The binder covered a largely loop-built surface of a high-potential iron-sulfur protein from a Vulcanimicrobiota bacterium, where hydrophobic side chains lay beside arginines and exposed backbone. It was an antibody Fv, numbered here sequentially along each chain. All structures and binding effects described are computed predictions, not measurements.

Target: MASFGGMVTRRSGAQSKATQASMRYQNTPNGSMHCALCRFFIPAHDANSNGSCQIVEGSISPNGYCIAFAAKSE

Starting design: VH: DVKLVESGGGLVKPGGSLKLSCAASGFTFSDYSMSWVRQTPEKRLEWVAIIFFDGGTTYYSDSVKGRFTISRDNAKNTLYLQMSSLKSEDTAMYYCTRNKRPQSAILTLPYWGQGTSVTVSS VL: DIQMTQSPASLSASVGETVTITCRASGNINDLLAWYQQKQGKSPQLLVYNAKKLADGVPSRFSGSGSGTQYSLKINSLQPEDFGSYYCQHELLYPATFGGGTKLEIK

Predicted structure:
Amino acid sequence: MASFGGMVTRRSGAQSKATQASMRYQNTPNGSMHCALCRFFIPAHDANSNGSCQIVEGSISPNGYCIAFAAKSE
Amino acid sequence: DVKLVESGGGLVKPGGSLKLSCAASGFTFSDYSMSWVRQTPEKRLEWVAIIFFDGGTTYYSDSVKGRFTISRDNAKNTLYLQMSSLKSEDTAMYYCTRNKRPQSAILTLPYWGQGTSVTVSS
Amino acid sequence: DIQMTQSPASLSASVGETVTITCRASGNINDLLAWYQQKQGKSPQLLVYNAKKLADGVPSRFSGSGSGTQYSLKINSLQPEDFGSYYCQHELLYPATFGGGTKLEIK
């Protein structure tokens, strides 16, 4: 636990995710494509609240979009 | 249908420059991200650079950053790679590739050209 | 950066055998993994994308599996035309990296 353990490892950096800027994240859809339909989106308890993404760091709107979008059906 | 034809490869001395071209046909060029991928003499595949459909977003591998410039001319359906300050480590077959997904950073490469050979040697 | 470690580097197998090639990522790649086949003197050809989806025209004897950091390509009932090299690839642009390759010799 000293440097790493539980969720404290975030102090050494969670470098596995891309920045919002690098993936051109936006809080609005691109056409019909938006985060709620994306296979990488992790919704909050309240589906209308911002959640997170497996690919992109930070707070993610269910109505947002980024260039890593992949539909759940694919 | 999808056709990618690279040209511009050759022999060049270290520190020299080359400009590669890739002529594209059989699809709406301006809808797709395009990449260069190279294969070393040891047969390793290395992604080199990508340019998005609008020409406004580019990414480079660390090994070529600052020395190579990827560009495109959507009116001519042509992808380019300007290579400068060439090193022996840049010796490879250079492939032009098209992303499967329109307008995406998910890099799935179903279409490859035949490649153009670059040899950097004294 | 995500590093892709592919094994084995080479293998020999007989026609009709089943082989498995593995690819390990240094961090979770969320099924963003492709497999390519390269026959001698040819460009790479996409076999599998999104970890498990077969590209158009790829025989059903090829299959991809895995999740997280560990992925595999399985070739059932090897055919003579399966000779060549196989590469895995992390599909996310930042950065996209290839495994070191596996040379498959049929004999």

At the start, heavy-chain CDR-H3 lay along target I67 and A68, CDR-H2 reached target R24, and the light chain covered target R39, F40 and I55.

## Variant 1

Heavy-chain T57→I + R101→G + S104→R + A105→S was predicted to weaken binding severely. No reliable complex emerged. Heavy-chain T57 had hydrogen-bonded to target R24 and S104 to the backbone of target I67, while A105 had rested against target M23 and I67. Losing two hydroxyls while making a hydrophobic contact polar may have been too much.

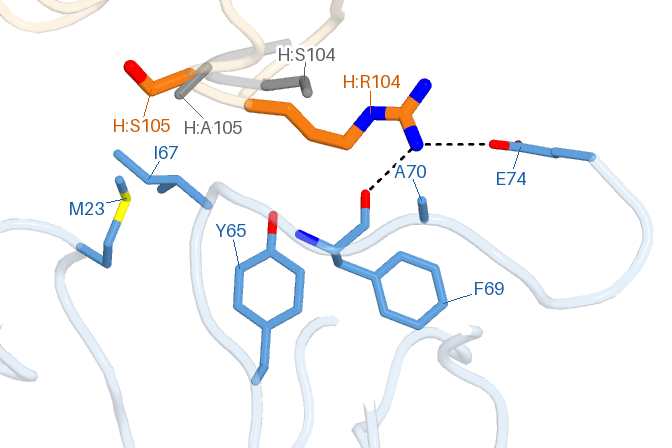
Heavy-chain S104→R + A105→S near target M23, I67 and F69, with old side chains gray, new ones orange and target residues blue. These views use one predicted model apiece and draw its polar contacts as dashes; only those that persist from model to model count as bonds in the text.

## Variant 2

Heavy-chain F52→W + T57→A was predicted to be tolerated, and the starting design was kept. Tryptophan covered target I67 as phenylalanine had, suggesting room for a larger ring. Alanine only grazed target R24, so threonine's hydrogen bond appeared dispensable in this combination.

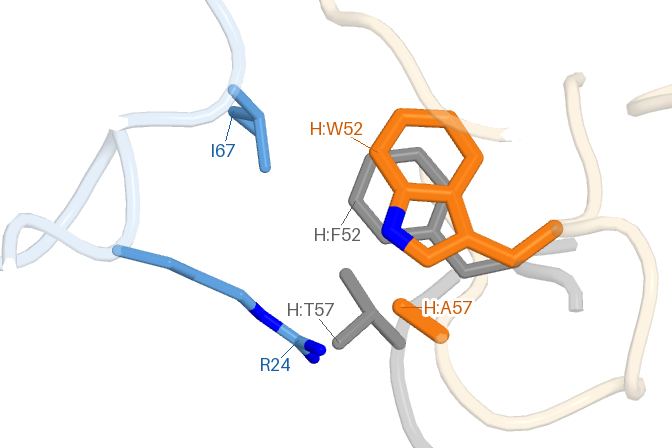
Heavy-chain F52→W + T57→A with target R24 and I67.

## Variant 3

For heavy-chain D54→P + S104→I, the prediction was severe damage. The complex could not be modelled with confidence. Heavy-chain D54 had made no lasting contact, but proline could have distorted CDR-H2, and isoleucine lacked the hydroxyl that S104 offered to the target I67 backbone.

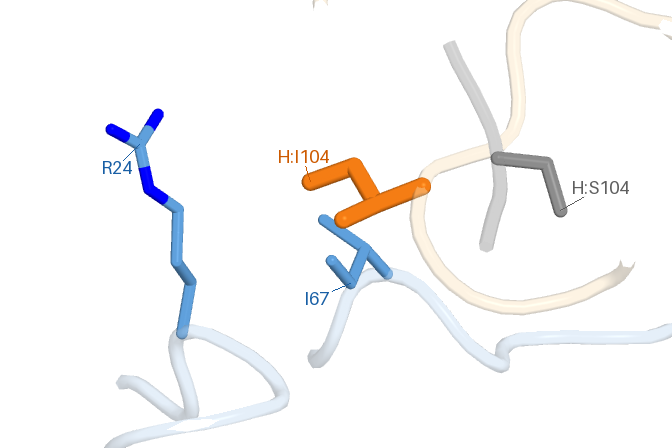
Heavy-chain S104→I, laid onto the earlier pose, with target R24 and I67.

## Variant 4

Heavy-chain A105→I + light-chain N30→I + L92→M + Y94→F left predicted binding about level, and was not adopted. Heavy-chain I105 kept the backbone hydrogen bond to target I67 and extended its packing to A68. Light-chain I30 traded a hydrogen bond with target Q54 for a backbone-mediated one with R39, and added packing on F40 and Q54. Light-chain M92 held target I55 but lost M23, and F94 stayed marginal. Gains and losses may have cancelled.

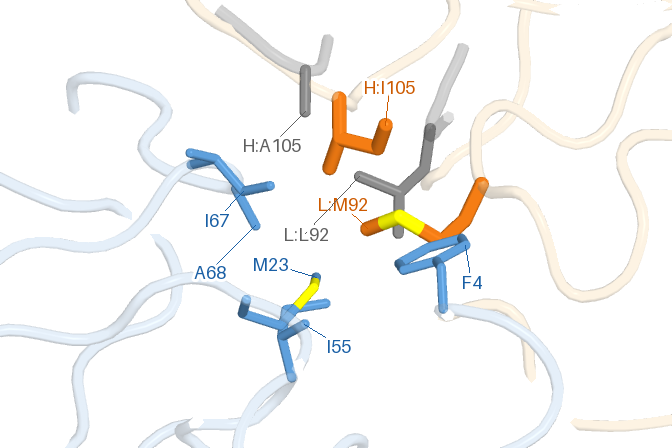
Heavy-chain A105→I + light-chain L92→M with target M23, I55, I67 and A68.

## Variant 5

Heavy-chain R101→Y + light-chain L32→S was predicted to be tolerated, without displacing the starting design. Heavy-chain position 101 lost its faint contact with target F69 and A70, and serine only brushed target F40, where leucine had packed. The binder shifted: light-chain L92 moved from target M23 to F40, perhaps compensating, and light-chain D31 lost its salt bridge to target R39.

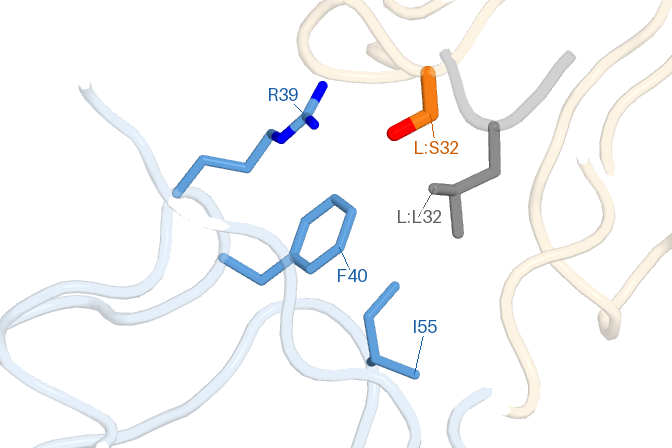
Light-chain L32→S with target R39, F40 and I55.

## Variant 6

A large loss of binding was predicted for heavy-chain Y59→A + S104→D + light-chain N50→V + L92→I. No dependable pose remained. Aspartate put a charge where heavy-chain S104 had bonded to the target backbone, and valine could not reproduce the hydrogen bond from light-chain N50 to target R39. Neither could be blamed separately from the other mutations.

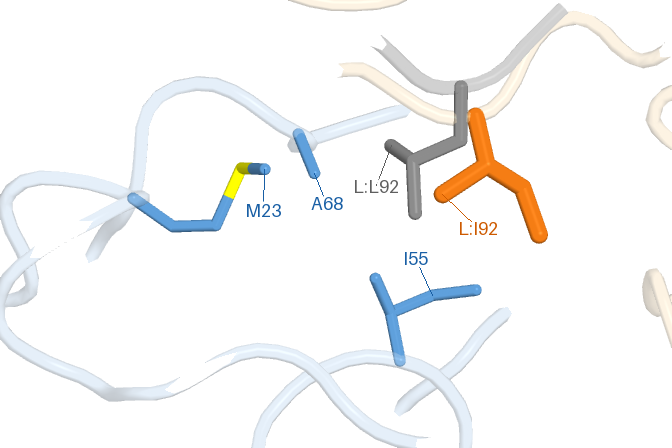
Light-chain L92→I, laid onto the earlier pose, with target M23, I55 and A68.

## Variant 7

Heavy-chain T57→N + light-chain L92→Y was predicted to be highly damaging. The binding geometry became uncertain. Since heavy-chain position 57 had accepted alanine, suspicion fell more on light-chain position 92, where a rigid ring may not have fitted against target M23 and I55 as leucine had.

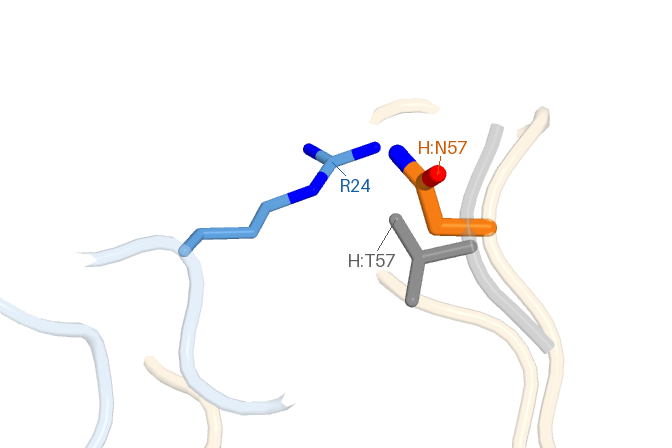
Heavy-chain T57→N, laid onto the earlier pose, with target R24.

## Variant 8

Heavy-chain G56→W + R101→I sharply weakened predicted binding. No convincing complex formed, which the old contacts did not explain: heavy-chain G56 had no steady partner and R101 only skimmed target F69 and A70. CDR-H2 may have depended on glycine's backbone freedom.

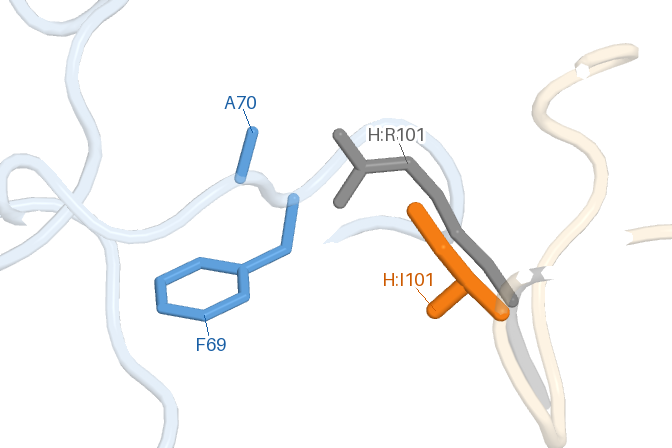
Heavy-chain R101→I, laid onto the earlier pose, with target F69 and A70.

## Variant 9

Heavy-chain T57→I + I106→F was predicted to weaken binding. Heavy-chain I57 packed against target R24 in place of a hydrogen bond, and F106 spread from target A68 onto F40 and A70. However, hydrogen bonds from heavy-chain S104 to target I67 and from light-chain N50 to target R39 disappeared. The added bulk may have bought packing at the expense of polar fit.

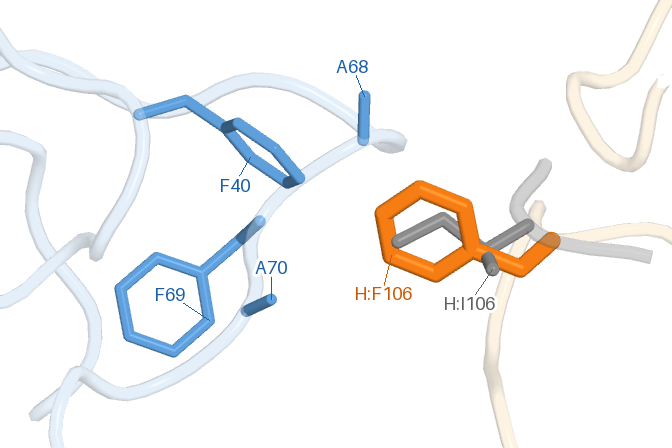
Heavy-chain I106→F with target F40, A68, F69 and A70.

## Variant 10

With heavy-chain I106→R + light-chain N30→D, predicted binding fell steeply. The binder had no reliable placement. Arginine brought charge to a hydrophobic contact with target A68, and aspartate lacked the donor group that light-chain N30 probably offered to the target Q54 backbone. Either could have been costly.

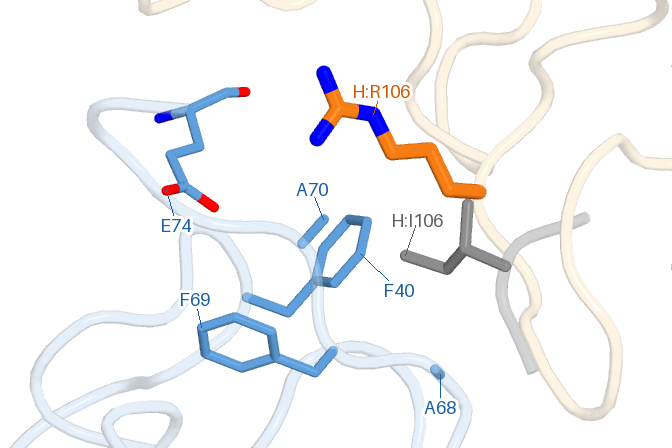
Heavy-chain I106→R with target F40, A68 and A70.

## Variant 11

Heavy-chain R101→G + I106→P was predicted to be very damaging. No trustworthy complex resulted. Besides replacing the isoleucine on target A68, the pair loosened one part of CDR-H3 and constrained another, possibly disturbing the stretch that hydrogen-bonded to target I67.

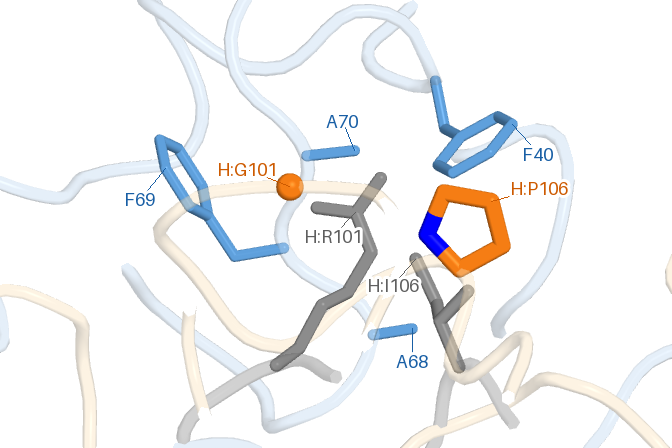
Heavy-chain R101→G + I106→P with target A68, F69 and A70.

## Variant 12

Heavy-chain R101→L + light-chain L32→A was predicted to strengthen binding, and became the best design so far. Heavy-chain L101 made no lasting contact, while light-chain A32 still packed on target F40. The binder shifted, bringing heavy-chain F52 onto target M23, heavy-chain F53 onto target I67, and heavy-chain Y59 into a hydrogen bond with target S22. Several light-chain contacts went, including the salt bridge from D31 to target R39. Alanine may have allowed better seating while keeping the nonpolar contact that serine had barely made, though its contribution was not isolated.

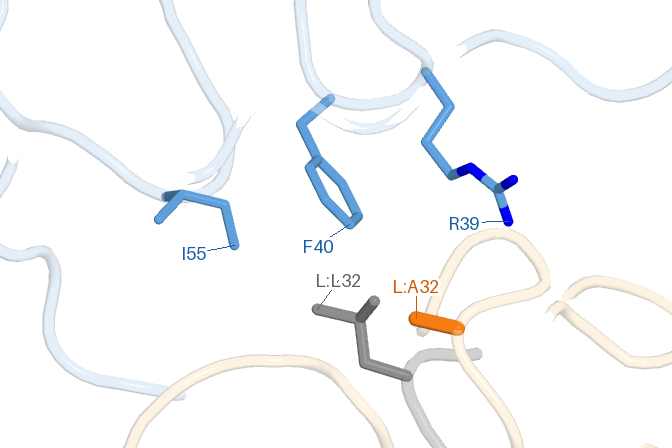
Light-chain L32→A with target R39, F40 and I55.

## Variant 13

Heavy-chain L109→I + light-chain L93→P was predicted to be advantageous, and both mutations were carried forward. Heavy-chain position 109 remained without a target partner. Light-chain P93 kept target I55 and exchanged M23 for Q15. Light-chain L92 gained target A68, light-chain Y94 gained target M23 and heavy-chain I106 gained target A70, although two backbone hydrogen bonds to target Q15 were lost. Proline may have stiffened CDR-L3 in a useful shape.

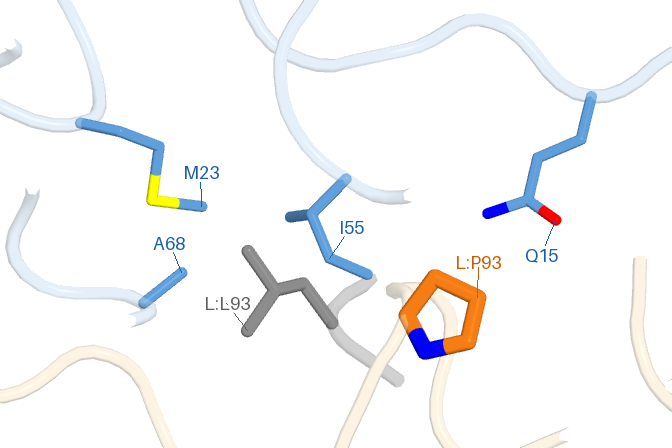
Light-chain L93→P with target Q15, M23, I55 and A68.

## Variant 14

Against this new best design, heavy-chain D54→Q + T57→N + S104→L + light-chain A32→D was predicted to weaken binding greatly. No credible pose was found. Heavy-chain D54 had by now formed a salt bridge with target R24, which neutral glutamine could not preserve. Leucine removed the hydroxyl facing target I67, and aspartate put charge beside target F40, leaving several plausible causes.

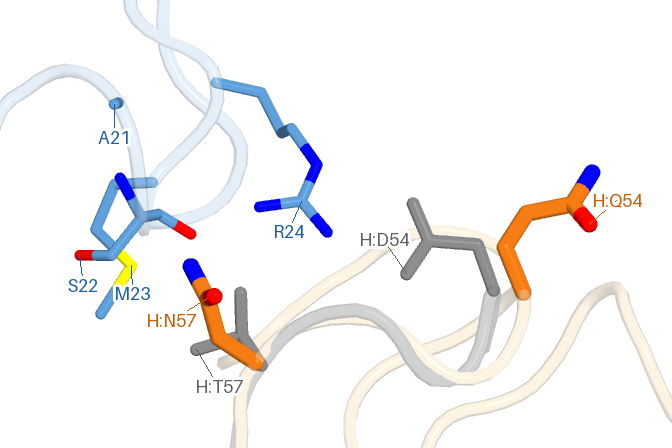
Heavy-chain D54→Q + T57→N, laid onto the earlier pose, with target S22, M23 and R24.

## Variant 15

Heavy-chain K100→R + light-chain D31→N made little difference to predicted binding, and was set aside. Neither residue at heavy-chain position 100 engaged the target steadily. Light-chain N31 lost a hydrogen bond to target S73 but kept its backbone bond to R39, suggesting that the negative charge mattered little here.

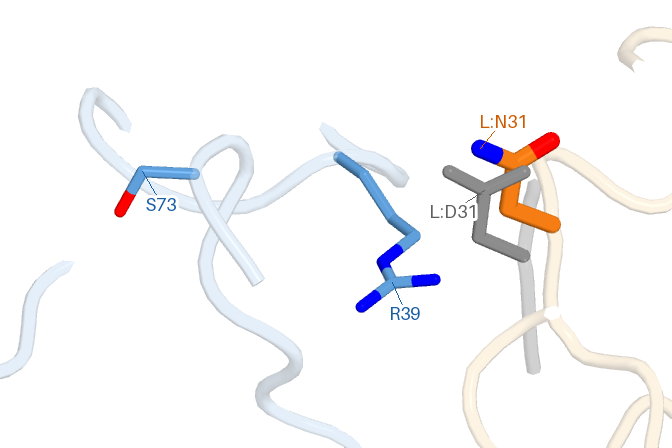
Light-chain D31→N with target R39 and S73.

## Variant 16

Severe damage was predicted for light-chain L92→F + P93→I. The complex was no longer well defined. Light-chain L92 had nestled among target F40, I55 and A68, and P93 against target Q15 and I55. As with tyrosine earlier, a ring at position 92 may have crowded the site, though removing proline could also have altered the loop.

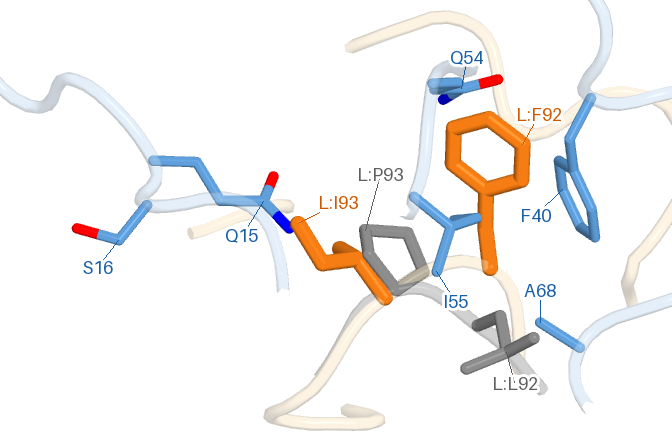
Light-chain L92→F + P93→I, laid onto the earlier pose, with target Q15, F40, I55 and A68.

## Variant 17

Heavy-chain F53→Y + K100→R + L107→G + light-chain A96→S strengthened predicted binding, and became the best design so far. Heavy-chain Y53 packed on target I67 as phenylalanine had, and the other three positions had no steady contacts. Heavy-chain T57 and light-chain N30 gained hydrogen bonds to the backbones of target S22 and R39, respectively, while light-chain P93 left target I55 and Y94 left target M23. The benefit may have come indirectly, through loop adjustments.

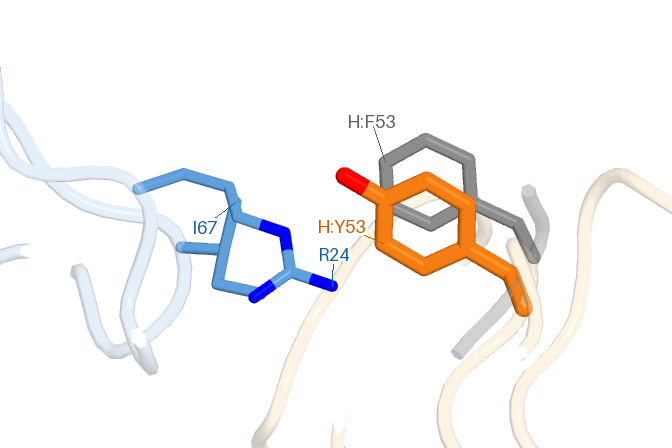
Heavy-chain F53→Y with target R24 and I67.

## Variant 18

Heavy-chain A105→L + light-chain K53→E was predicted to be strongly damaging. The binder could not be placed reliably. Heavy-chain A105 had packed on target M23 and I67, whereas light-chain K53 no longer had a steady partner. Isoleucine had fitted at heavy-chain position 105 in an earlier design, so size alone was an unlikely explanation. Leucine's shape, the shifted pose or the charge reversal could have been responsible.

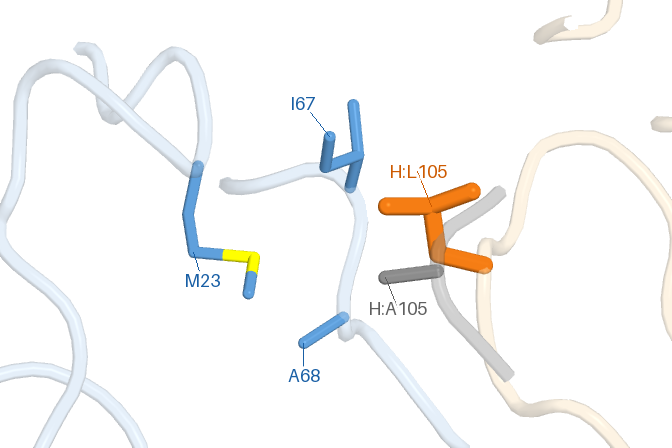
Heavy-chain A105→L with target M23, I67 and A68.

## The final design and its target

Variant 17 was the best overall, with a confidently modelled interface and far stronger predicted binding than the start. It carried heavy-chain F53→Y + K100→R + R101→L + L107→G + L109→I and light-chain L32→A + L93→P + A96→S.

Final design: VH: DVKLVESGGGLVKPGGSLKLSCAASGFTFSDYSMSWVRQTPEKRLEWVAIIFYDGGTTYYSDSVKGRFTISRDNAKNTLYLQMSSLKSEDTAMYYCTRNRLPQSAIGTIPYWGQGTSVTVSS VL: DIQMTQSPASLSASVGETVTITCRASGNINDALAWYQQKQGKSPQLLVYNAKKLADGVPSRFSGSGSGTQYSLKINSLQPEDFGSYYCQHELPYPSTFGGGTKLEIK

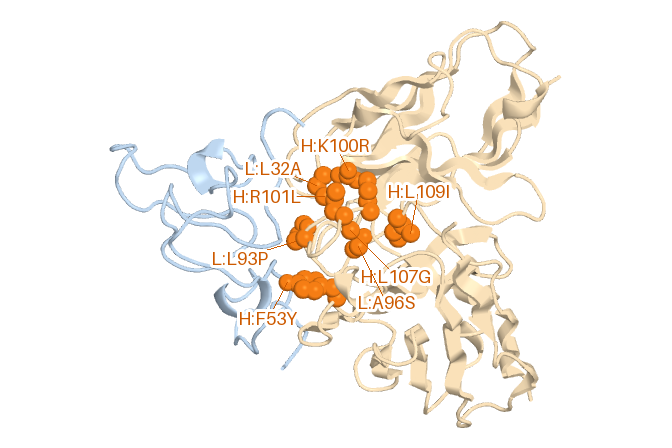
The final complex, with the target pale blue, the binder pale orange and side chains that differ from the start as orange spheres.

The predictions favored a binder that paired with the target I67 backbone through the side chain of heavy-chain S104 and the backbone of A105. Around that anchor, they favored aromatic rings at heavy-chain positions 52 and 53 over target M23 and I67, isoleucine at heavy-chain position 106 on target A68, and leucine at light-chain position 92 among target F40, I55 and A68. Polar partners completed the interface: heavy-chain D54 and T57 for target R24, and light-chain N30 for target R39 and Q54. Alanine at light-chain position 32 and proline at 93 accompanied predicted gains, probably by helping neighbouring residues settle.

Because mutations always came in groups, the warnings were inferences. The predictions argued against replacing heavy-chain S104, putting a ring, a charge or proline at heavy-chain position 106, placing a ring at light-chain position 92, and adding bulk at the cost of hydrogen bonds to the target.